Designing an antibody Fv against the toxin ParE

The starting design was an antibody Fv set against the plasmid stabilization system protein ParE from an unclassified Parabacteroides.

Target: MARRIVWTQNANLTLKDTLLYFRKRNGNNKYSRQLYDKFNEILLLVAQSPTIGGQTEIDNVRYIIPHPDYMIFYQYDTRKITVLTLWDCRQDPNRLKTKNS

Starting design: VH: DVQLQESGPSLVKPSQTLSLTCSVTGDSVSYGFWSWIRKFPGNRLEYMGYVFPFGIYYYNPSLKSRISITRDTSKNQYYLDLNSVTTEDTATYYCANLSRGYWGQGTLVTVSA VL: DIVLTQSPATLSVTPGNSVSLSCRASQSVLKALHWYQQKSHESPRLLIKYADELESGIPSRFRGRGRGTRFRLSINSVETEDFGMYFCQQFLLQYFTFGGGTKLEIK

The two are predicted to dock like this:
Amino acid sequence: MARRIVWTQNANLTLKDTLLYFRKRNGNNKYSRQLYDKFNEILLLVAQSPTIGGQTEIDNVRYIIPHPDYMIFYQYDTRKITVLTLWDCRQDPNRLKTKNS
Amino acid sequence: DVQLQESGPSLVKPSQTLSLTCSVTGDSVSYGFWSWIRKFPGNRLEYMGYVFPFGIYYYNPSLKSRISITRDTSKNQYYLDLNSVTTEDTATYYCANLSRGYWGQGTLVTVSA
Amino acid sequence: DIVLTQSPATLSVTPGNSVSLSCRASQSVLKALHWYQQKSHESPRLLIKYADELESGIPSRFRGRGRGTRFRLSINSVETEDFGMYFCQQFLLQYFTFGGGTKLEIK
Repeated sequence: MARRIVWTQNANLTLKDTLLYFRKRNGNNKYSRQLYDKFNEILLLVAQSPTIGGQTEIDNVRYIIPHPDYMIFYQYDTRKITVLTLWDCRQDPNRLKTKNS
Repeated sequence: DVQLQESGPSLVKPSQTLSLTCSVTGDSVSYGFWSWIRKFPGNRLEYMGYVFPFGIYYYNPSLKSRISITRDTSKNQYYLDLNSVTTEDTATYYCANLSRGYWGQGTLVTVSA
Repeated sequence: DIVLTQSPATLSVTPGNSVSLSCRASQSVLKALHWYQQKSHESPRLLIKYADELESGIPSRFRGRGRGTRFRLSINSVETEDFGMYFCQQFLLQYFTFGGGTKLEIK
């Protein structure tokens, strides 16, 4: 049974902002599409085998680094992968805590 | 303009701890991946590990019990400690941020009695 | 862990001829496979990222291809400055791995 990939509201907004940033910077969608495709391709891998991600202090919450500048935290069960956070690794990690509260 | 510079001893005796410092200018060690890599005589590269925010790190399993990578954000430096070295640890050691394409110049460390 | 196996270990070539270097991964790394060059007494230099994307400033005679577990680096019309070591490197999920390298030397 294939797991669905679900993005939280916060993670989805961050994804949209990230893709829009590169569209505006580059004047076209080429890089934004490539970046989205990389994220989606790796998340499909995770959906098949959720334990391939790195462990965290929280059971069933794991991470992947699908791009050197981006980290994804996700939660999983038998039916779905939930993307909790898309994080730009160049940002202050303390802002992640305050942003999610 | 980002620069990475390795510093530390060039000669270490067997069973001692090899300690190296990477000094970073033009970017912050508070964010991203900060790595150590070594090149053996015979030109083989070995990825040793990284430090990353959120308490996340990675150490090559072949080194797991001997290696520690830490950082000091106030000095903008990060460190390699490799315990219980042998002559097989003789190599050129590089600090690097692979995601940004930055490498130090490398420092040769010889392990010899 | 993901193991990268490079072949051949050494490749002798006359300048002007073309070569192809191989990298095989023990499991799929999708397109998360990168190629580095290292000349004597220099730090490694990124040539190709994500299997087939040429890094800025790298000559167009370098070309990468592949996906999954099988990857190749081609050098059209090898120049004398191209001799040295070539490494493949992966970063798919949470750790980096280097291949054992291919030495490109003058025939």

Numbering runs sequentially along each chain rather than by an antibody scheme. H: and L: mark the binder's heavy and light chains, and residues without a prefix are the target's. All structures and outcomes here were computed, not measured.

The heavy chain laid H:Phe52, H:Phe54 and H:Ile56 across a hydrophobic patch formed by Tyr63, Met71, Trp87, Pro93 and Leu96, with CDR-H1 beside the loop at Cys89 and Arg90. The light chain met the helix bearing Glu41, Ile42 and Leu45, and L:Leu93 made a backbone hydrogen bond with Ile65.

The first variant, H:Y31M + H:R100D, had lower predicted affinity than the start. H:Tyr31 had rested along the stretch from Arg90 to Pro93, and H:Arg100 had formed a salt bridge with Asp69. An aspartate there might repel Asp69, but the variant could not be placed reliably and neither change can be singled out.

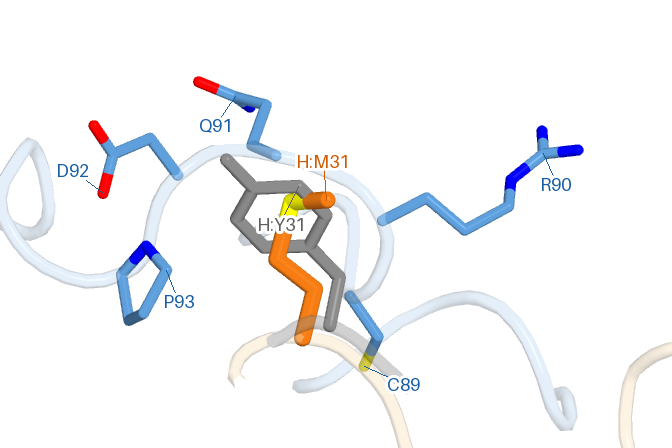
H:Y31M beside Cys89 to Pro93, with the old side chain gray, the new one orange and the target's residues blue. Throughout, dashed lines are the polar contacts of just the one model drawn; a bond that most other predictions lack is treated as absent in the text.

With H:I56E, the modelled interface was far less stable. The isoleucine in CDR-H2 had sat against Tyr63 and Met71. No dependable structure emerged for the glutamate, but burying a charge against those side chains would probably be costly.

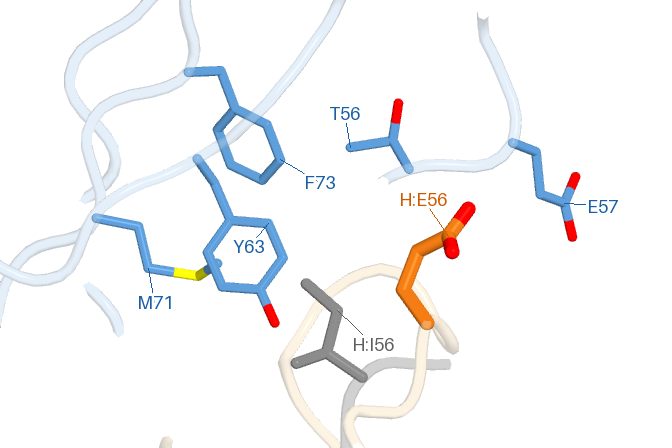
H:I56E with Tyr63, Met71 and Phe73.

A binder carrying H:Y31F was expected to track the starting design closely. Phenylalanine touched the same residues as tyrosine, Arg90 through Pro93, suggesting that the hydroxyl added little.

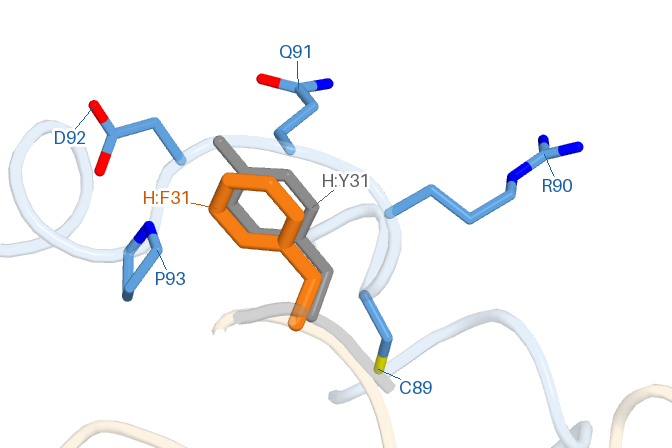
H:Y31F along Cys89 to Pro93.

L:F91M left predicted binding neither stronger nor weaker. Methionine took over the ring's contacts with Ile65 and Pro68, so this CDR-L3 position apparently did not need an aromatic. The heavy chain meanwhile gave up contacts with Cys89 and picked up others around Tyr63 and Phe73.

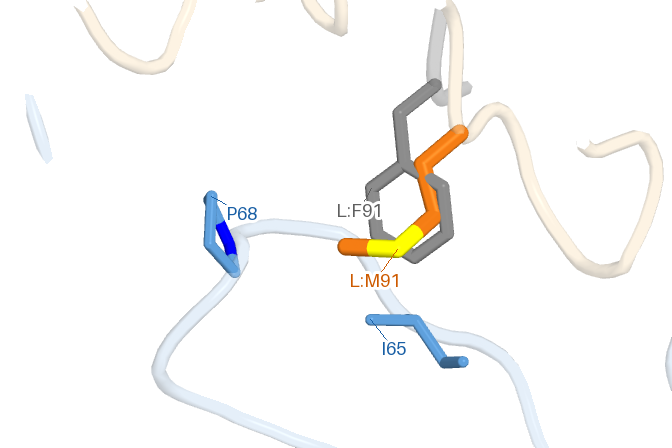
L:F91M next to Ile65 and Pro68.

For H:Y31G, predicted affinity was essentially unchanged. Glycine gave up the tyrosine's contacts and only grazed Cys89. The ring had covered a good stretch of a mostly polar loop, yet seemed to earn little from it.

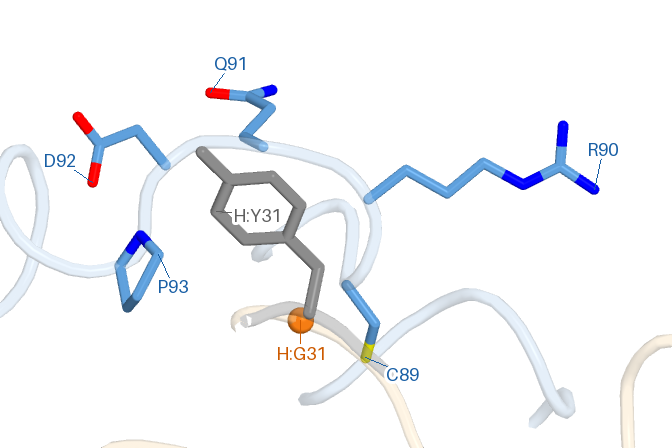
H:Y31G beside Cys89 to Pro93.

After H:R100K, the computed interface was about as stable as before. Lysine kept the charge in CDR-H3 but had no lasting contact with the target. The Asp69 salt bridge may have been worth little, perhaps because it also held the arginine near the like charge of Arg90.

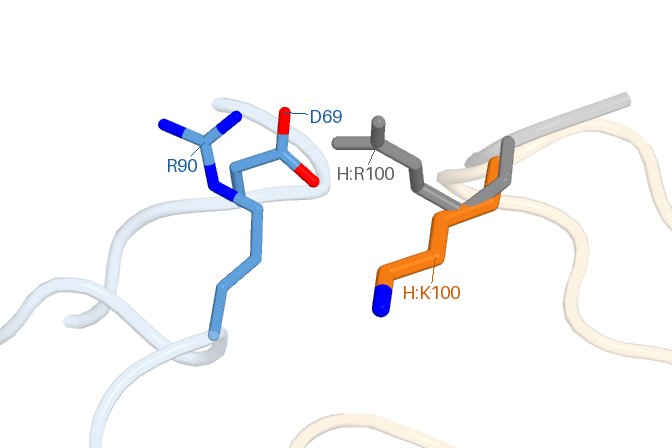
H:R100K with Asp69 and Arg90.

The H:I56M variant was predicted to underperform the start, still the best design so far. Its placement was uncertain, so the new contacts are unknown. Since methionine is also hydrophobic, the spot against Tyr63 and Met71 may favor isoleucine's compact, branched shape as well as its lack of charge.

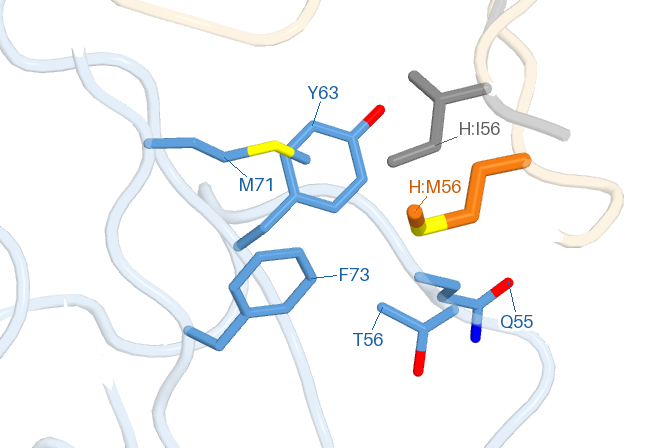
H:I56M near Tyr63, Met71 and Phe73.

H:Y31R + H:P53A strengthened predicted binding, and this variant became the best design so far. H:Arg31 lay against Arg90 and Gln91 and hydrogen-bonded to the Arg90 backbone, while H:Ala53 kept the proline's contact with Pro93. H:Phe33 also reached Met71. The new hydrogen bond or a less constrained CDR-H2 could have helped, but neither change was tested alone.

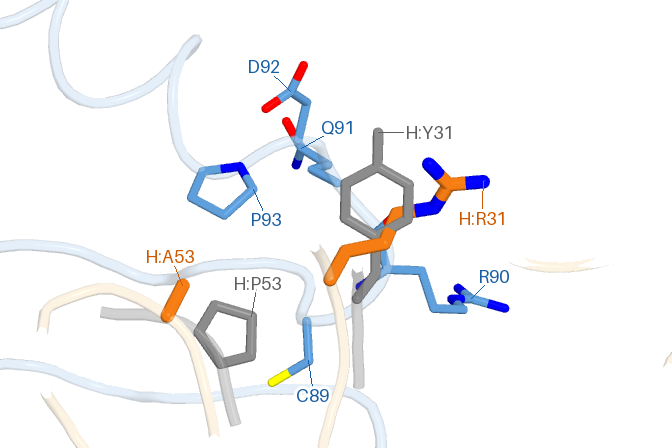
H:Y31R + H:P53A beside Cys89 to Pro93.

On that new background, L:F91L + L:L93M brought a decline in predicted affinity. Leucine at L:91 only brushed Ile65, where phenylalanine had met both Ile65 and Pro68. L:Met93 still touched Ile52 and reached Ile42 and Leu45, but lacked the backbone hydrogen bond to Ile65. L:Gln94 lost its bond to the Ile52 backbone too. Extra hydrophobic contact apparently did not repay these losses.

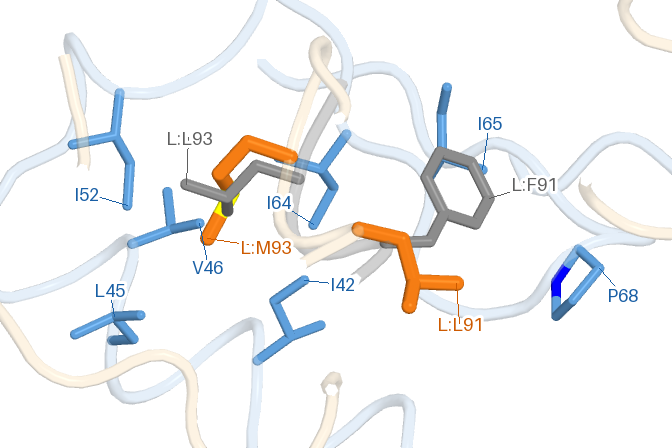
L:F91L + L:L93M among Ile42, Leu45, Ile52, Ile65 and Pro68.

The interface after H:R100I + L:L30F was predicted to be less stable. H:Arg100 had been touching Arg90, and L:Leu30 in CDR-L1 had rested on Glu41 and Ile42. A bulkier ring might crowd that helix, but without a trustworthy structure the cause stayed open.

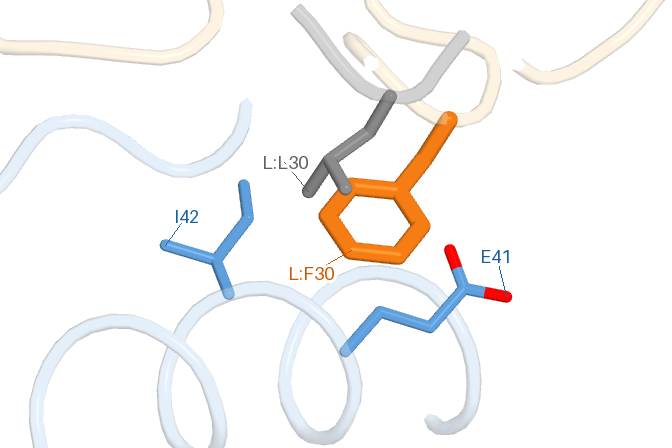
L:L30F against Glu41 and Ile42.

With L:Q94Y, the binder was expected to outbind the best design so far by a wide margin, and the change was carried forward. Glutamine had hydrogen-bonded to the Ile52 backbone and touched Gly54 and Tyr63. Tyrosine gave up that bond and lay against Gly53, Gly54 and Tyr63. Glycines leave the backbone exposed, which probably offered a flat ring a close fit. The gain came even though H:Arg31 and H:Gly32 lost their hydrogen bonds to Arg90 and Cys89.

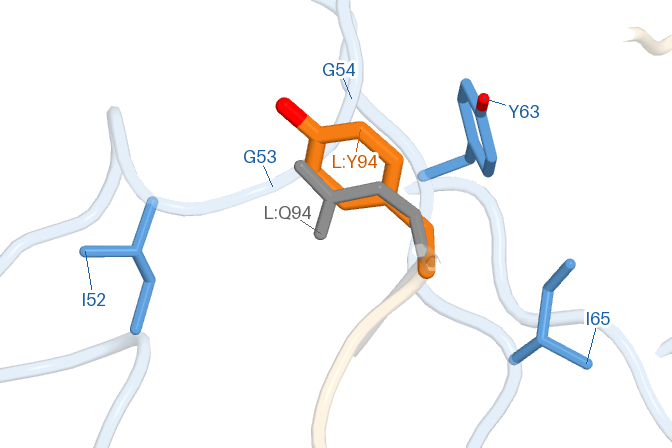
L:Q94Y with Ile52, Gly53, Gly54 and Tyr63.

The likely effect of H:R31L + L:L92A was weaker predicted binding. H:Leu31 settled against Arg90, which the arginine had by then only skimmed. L:Ala92 lost the leucine's contact with Leu45 and merely grazed Ile42 and Ile65. Given how tolerant H:31 had been, the lost hydrophobic bulk at L:92 is the likelier cause, though it was not isolated.

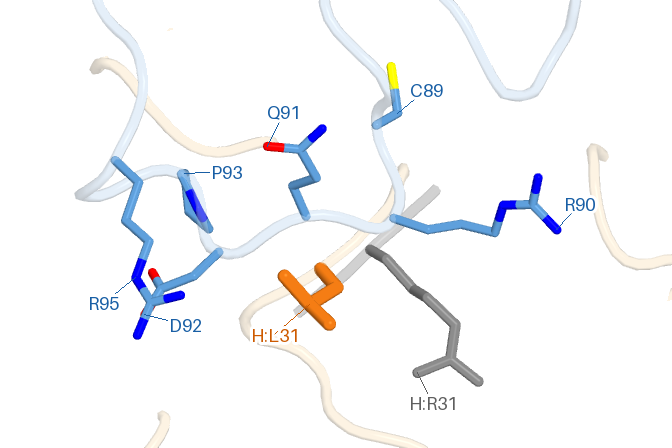
H:R31L near Cys89, Arg90 and Gln91.

H:S28N + L:F91I made no real difference to predicted affinity. Neither serine nor asparagine at H:28 engaged the target. L:Ile91 had only a glancing contact with Ile65, where phenylalanine had sat more firmly, again suggesting that the ring was dispensable.

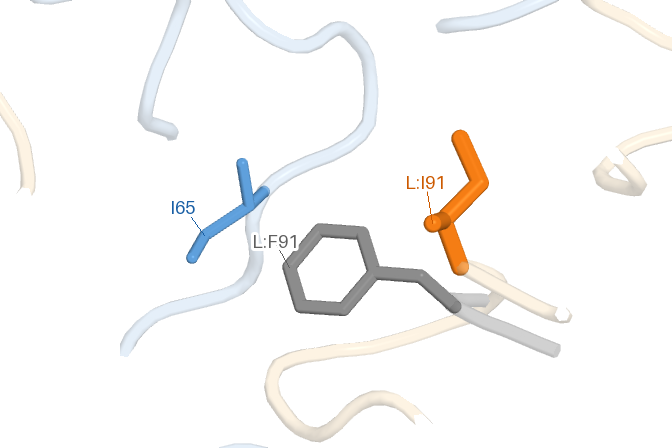
L:F91I beside Ile65.

L:F96Y left the modelled interface about as stable as before. Neither ring at this CDR-L3 position held a contact with the target. The binder moved somewhat, with H:Phe33 reaching Met71 and Cys89 and H:Phe52 leaving Ile65, to no net effect.

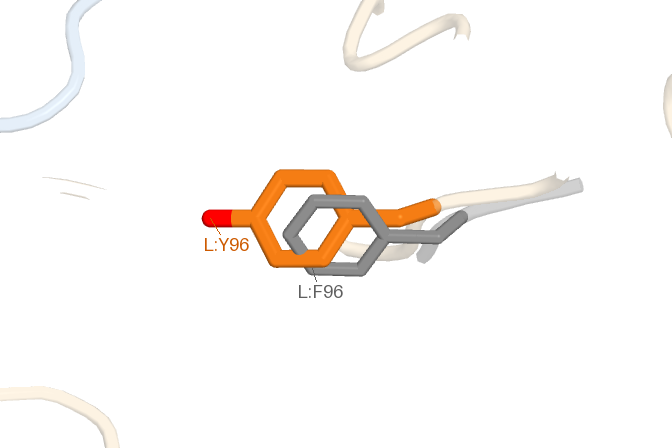
L:F96Y, with no target residue close enough to draw.

A binder with H:F33I + L:Y95P was predicted to fall short of the best design so far. H:Phe33 had touched Ile65 and Pro68, whereas isoleucine met Met71 and Cys89 in a repositioned complex. L:95 stayed off the target either way, but L:Leu93 lost its backbone hydrogen bond with Ile65, and H:Ile56 left Met71. Proline may have distorted CDR-L3, although the smaller side chain at H:33 could equally be responsible.

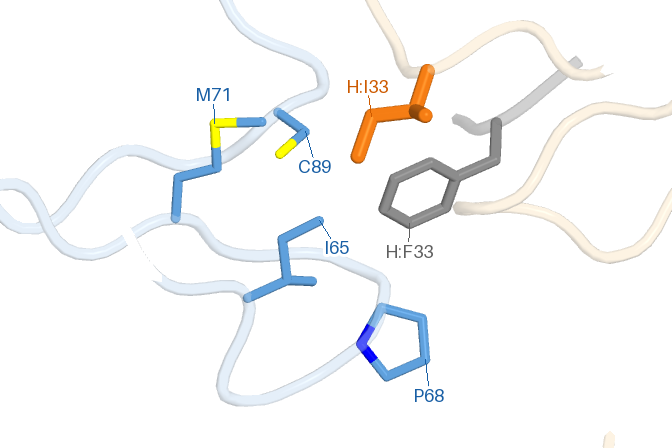
H:F33I among Ile65, Pro68, Met71 and Cys89.

L:F91S + L:Y94Q made predicted binding much weaker. Serine scarcely reached Ile65. The restored glutamine regained its bond to the Ile52 backbone and touched Gly53, but lacked the tyrosine's contacts with Gly54 and Tyr63. Since that tyrosine alone had brought a large gain, its removal probably explains much of the drop.

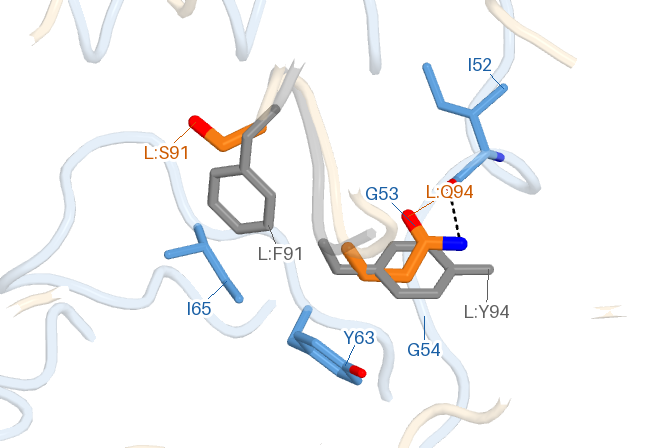
L:F91S + L:Y94Q with Gly53, Gly54, Tyr63 and Ile65.

L:A32R improved predicted affinity over the best design so far and was kept. Alanine in CDR-L1 had not engaged the target. Arginine formed a salt bridge with Glu41, hydrogen-bonded to the backbones of Lys38 and Pro66, and lay against Ile42 and Pro66. Its length and charged tip seem suited to spanning helix and loop. As the binder resettled, L:Leu30 left Ile42 and Leu45, while H:Arg31 and H:Gly32 regained their hydrogen bonds.

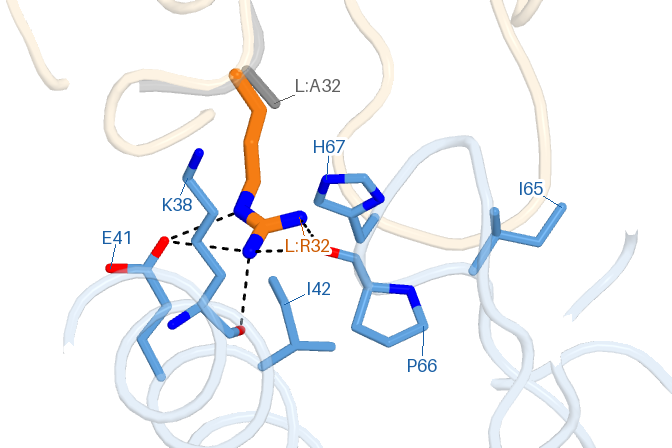
L:A32R with Lys38, Glu41, Ile42 and Pro66.

That variant was the best overall, combining H:Y31R + H:P53A + L:Q94Y + L:A32R. It was predicted to bind far better than the start, with a confidently modelled interface.

Final design: VH: DVQLQESGPSLVKPSQTLSLTCSVTGDSVSRGFWSWIRKFPGNRLEYMGYVFAFGIYYYNPSLKSRISITRDTSKNQYYLDLNSVTTEDTATYYCANLSRGYWGQGTLVTVSA VL: DIVLTQSPATLSVTPGNSVSLSCRASQSVLKRLHWYQQKSHESPRLLIKYADELESGIPSRFRGRGRGTRFRLSINSVETEDFGMYFCQQFLLYYFTFGGGTKLEIK

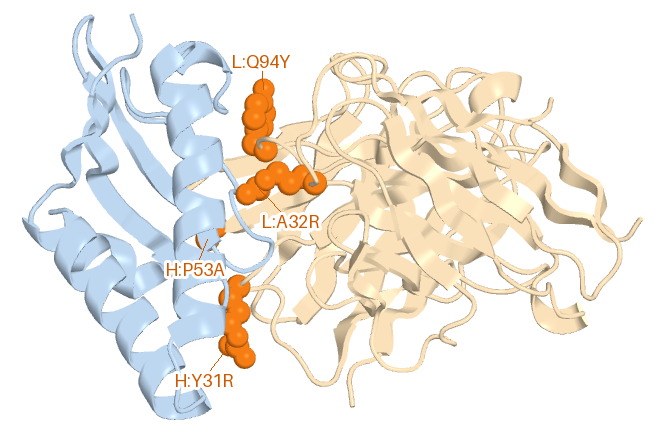
The whole final complex, with the target pale blue, the binder pale orange and the side chains that differ from the start as orange spheres.

Against this target, the predictions favor a tyrosine at L:94 lying over Gly53, Gly54 and Tyr63, and an arginine at L:32 reaching Glu41 and the nearby backbone. They also favor isoleucine at H:56 against Tyr63. H:Phe33, H:Phe52 and H:Phe54 covered the hydrophobic surface around Ile65, Met71, Trp87 and Pro93, although the last two were never varied. Arginine at H:31 and alanine at H:53 were favored as a pair, while H:31 also accepted phenylalanine or glycine, L:91 methionine or isoleucine, and H:100 lysine.

The predictions argue against glutamate or methionine at H:56 and against returning L:94 to glutamine. More tentatively, since the evidence came from paired changes, they discourage shrinking L:Leu92 or H:Phe33, or disturbing the backbone hydrogen bond between L:Leu93 and Ile65.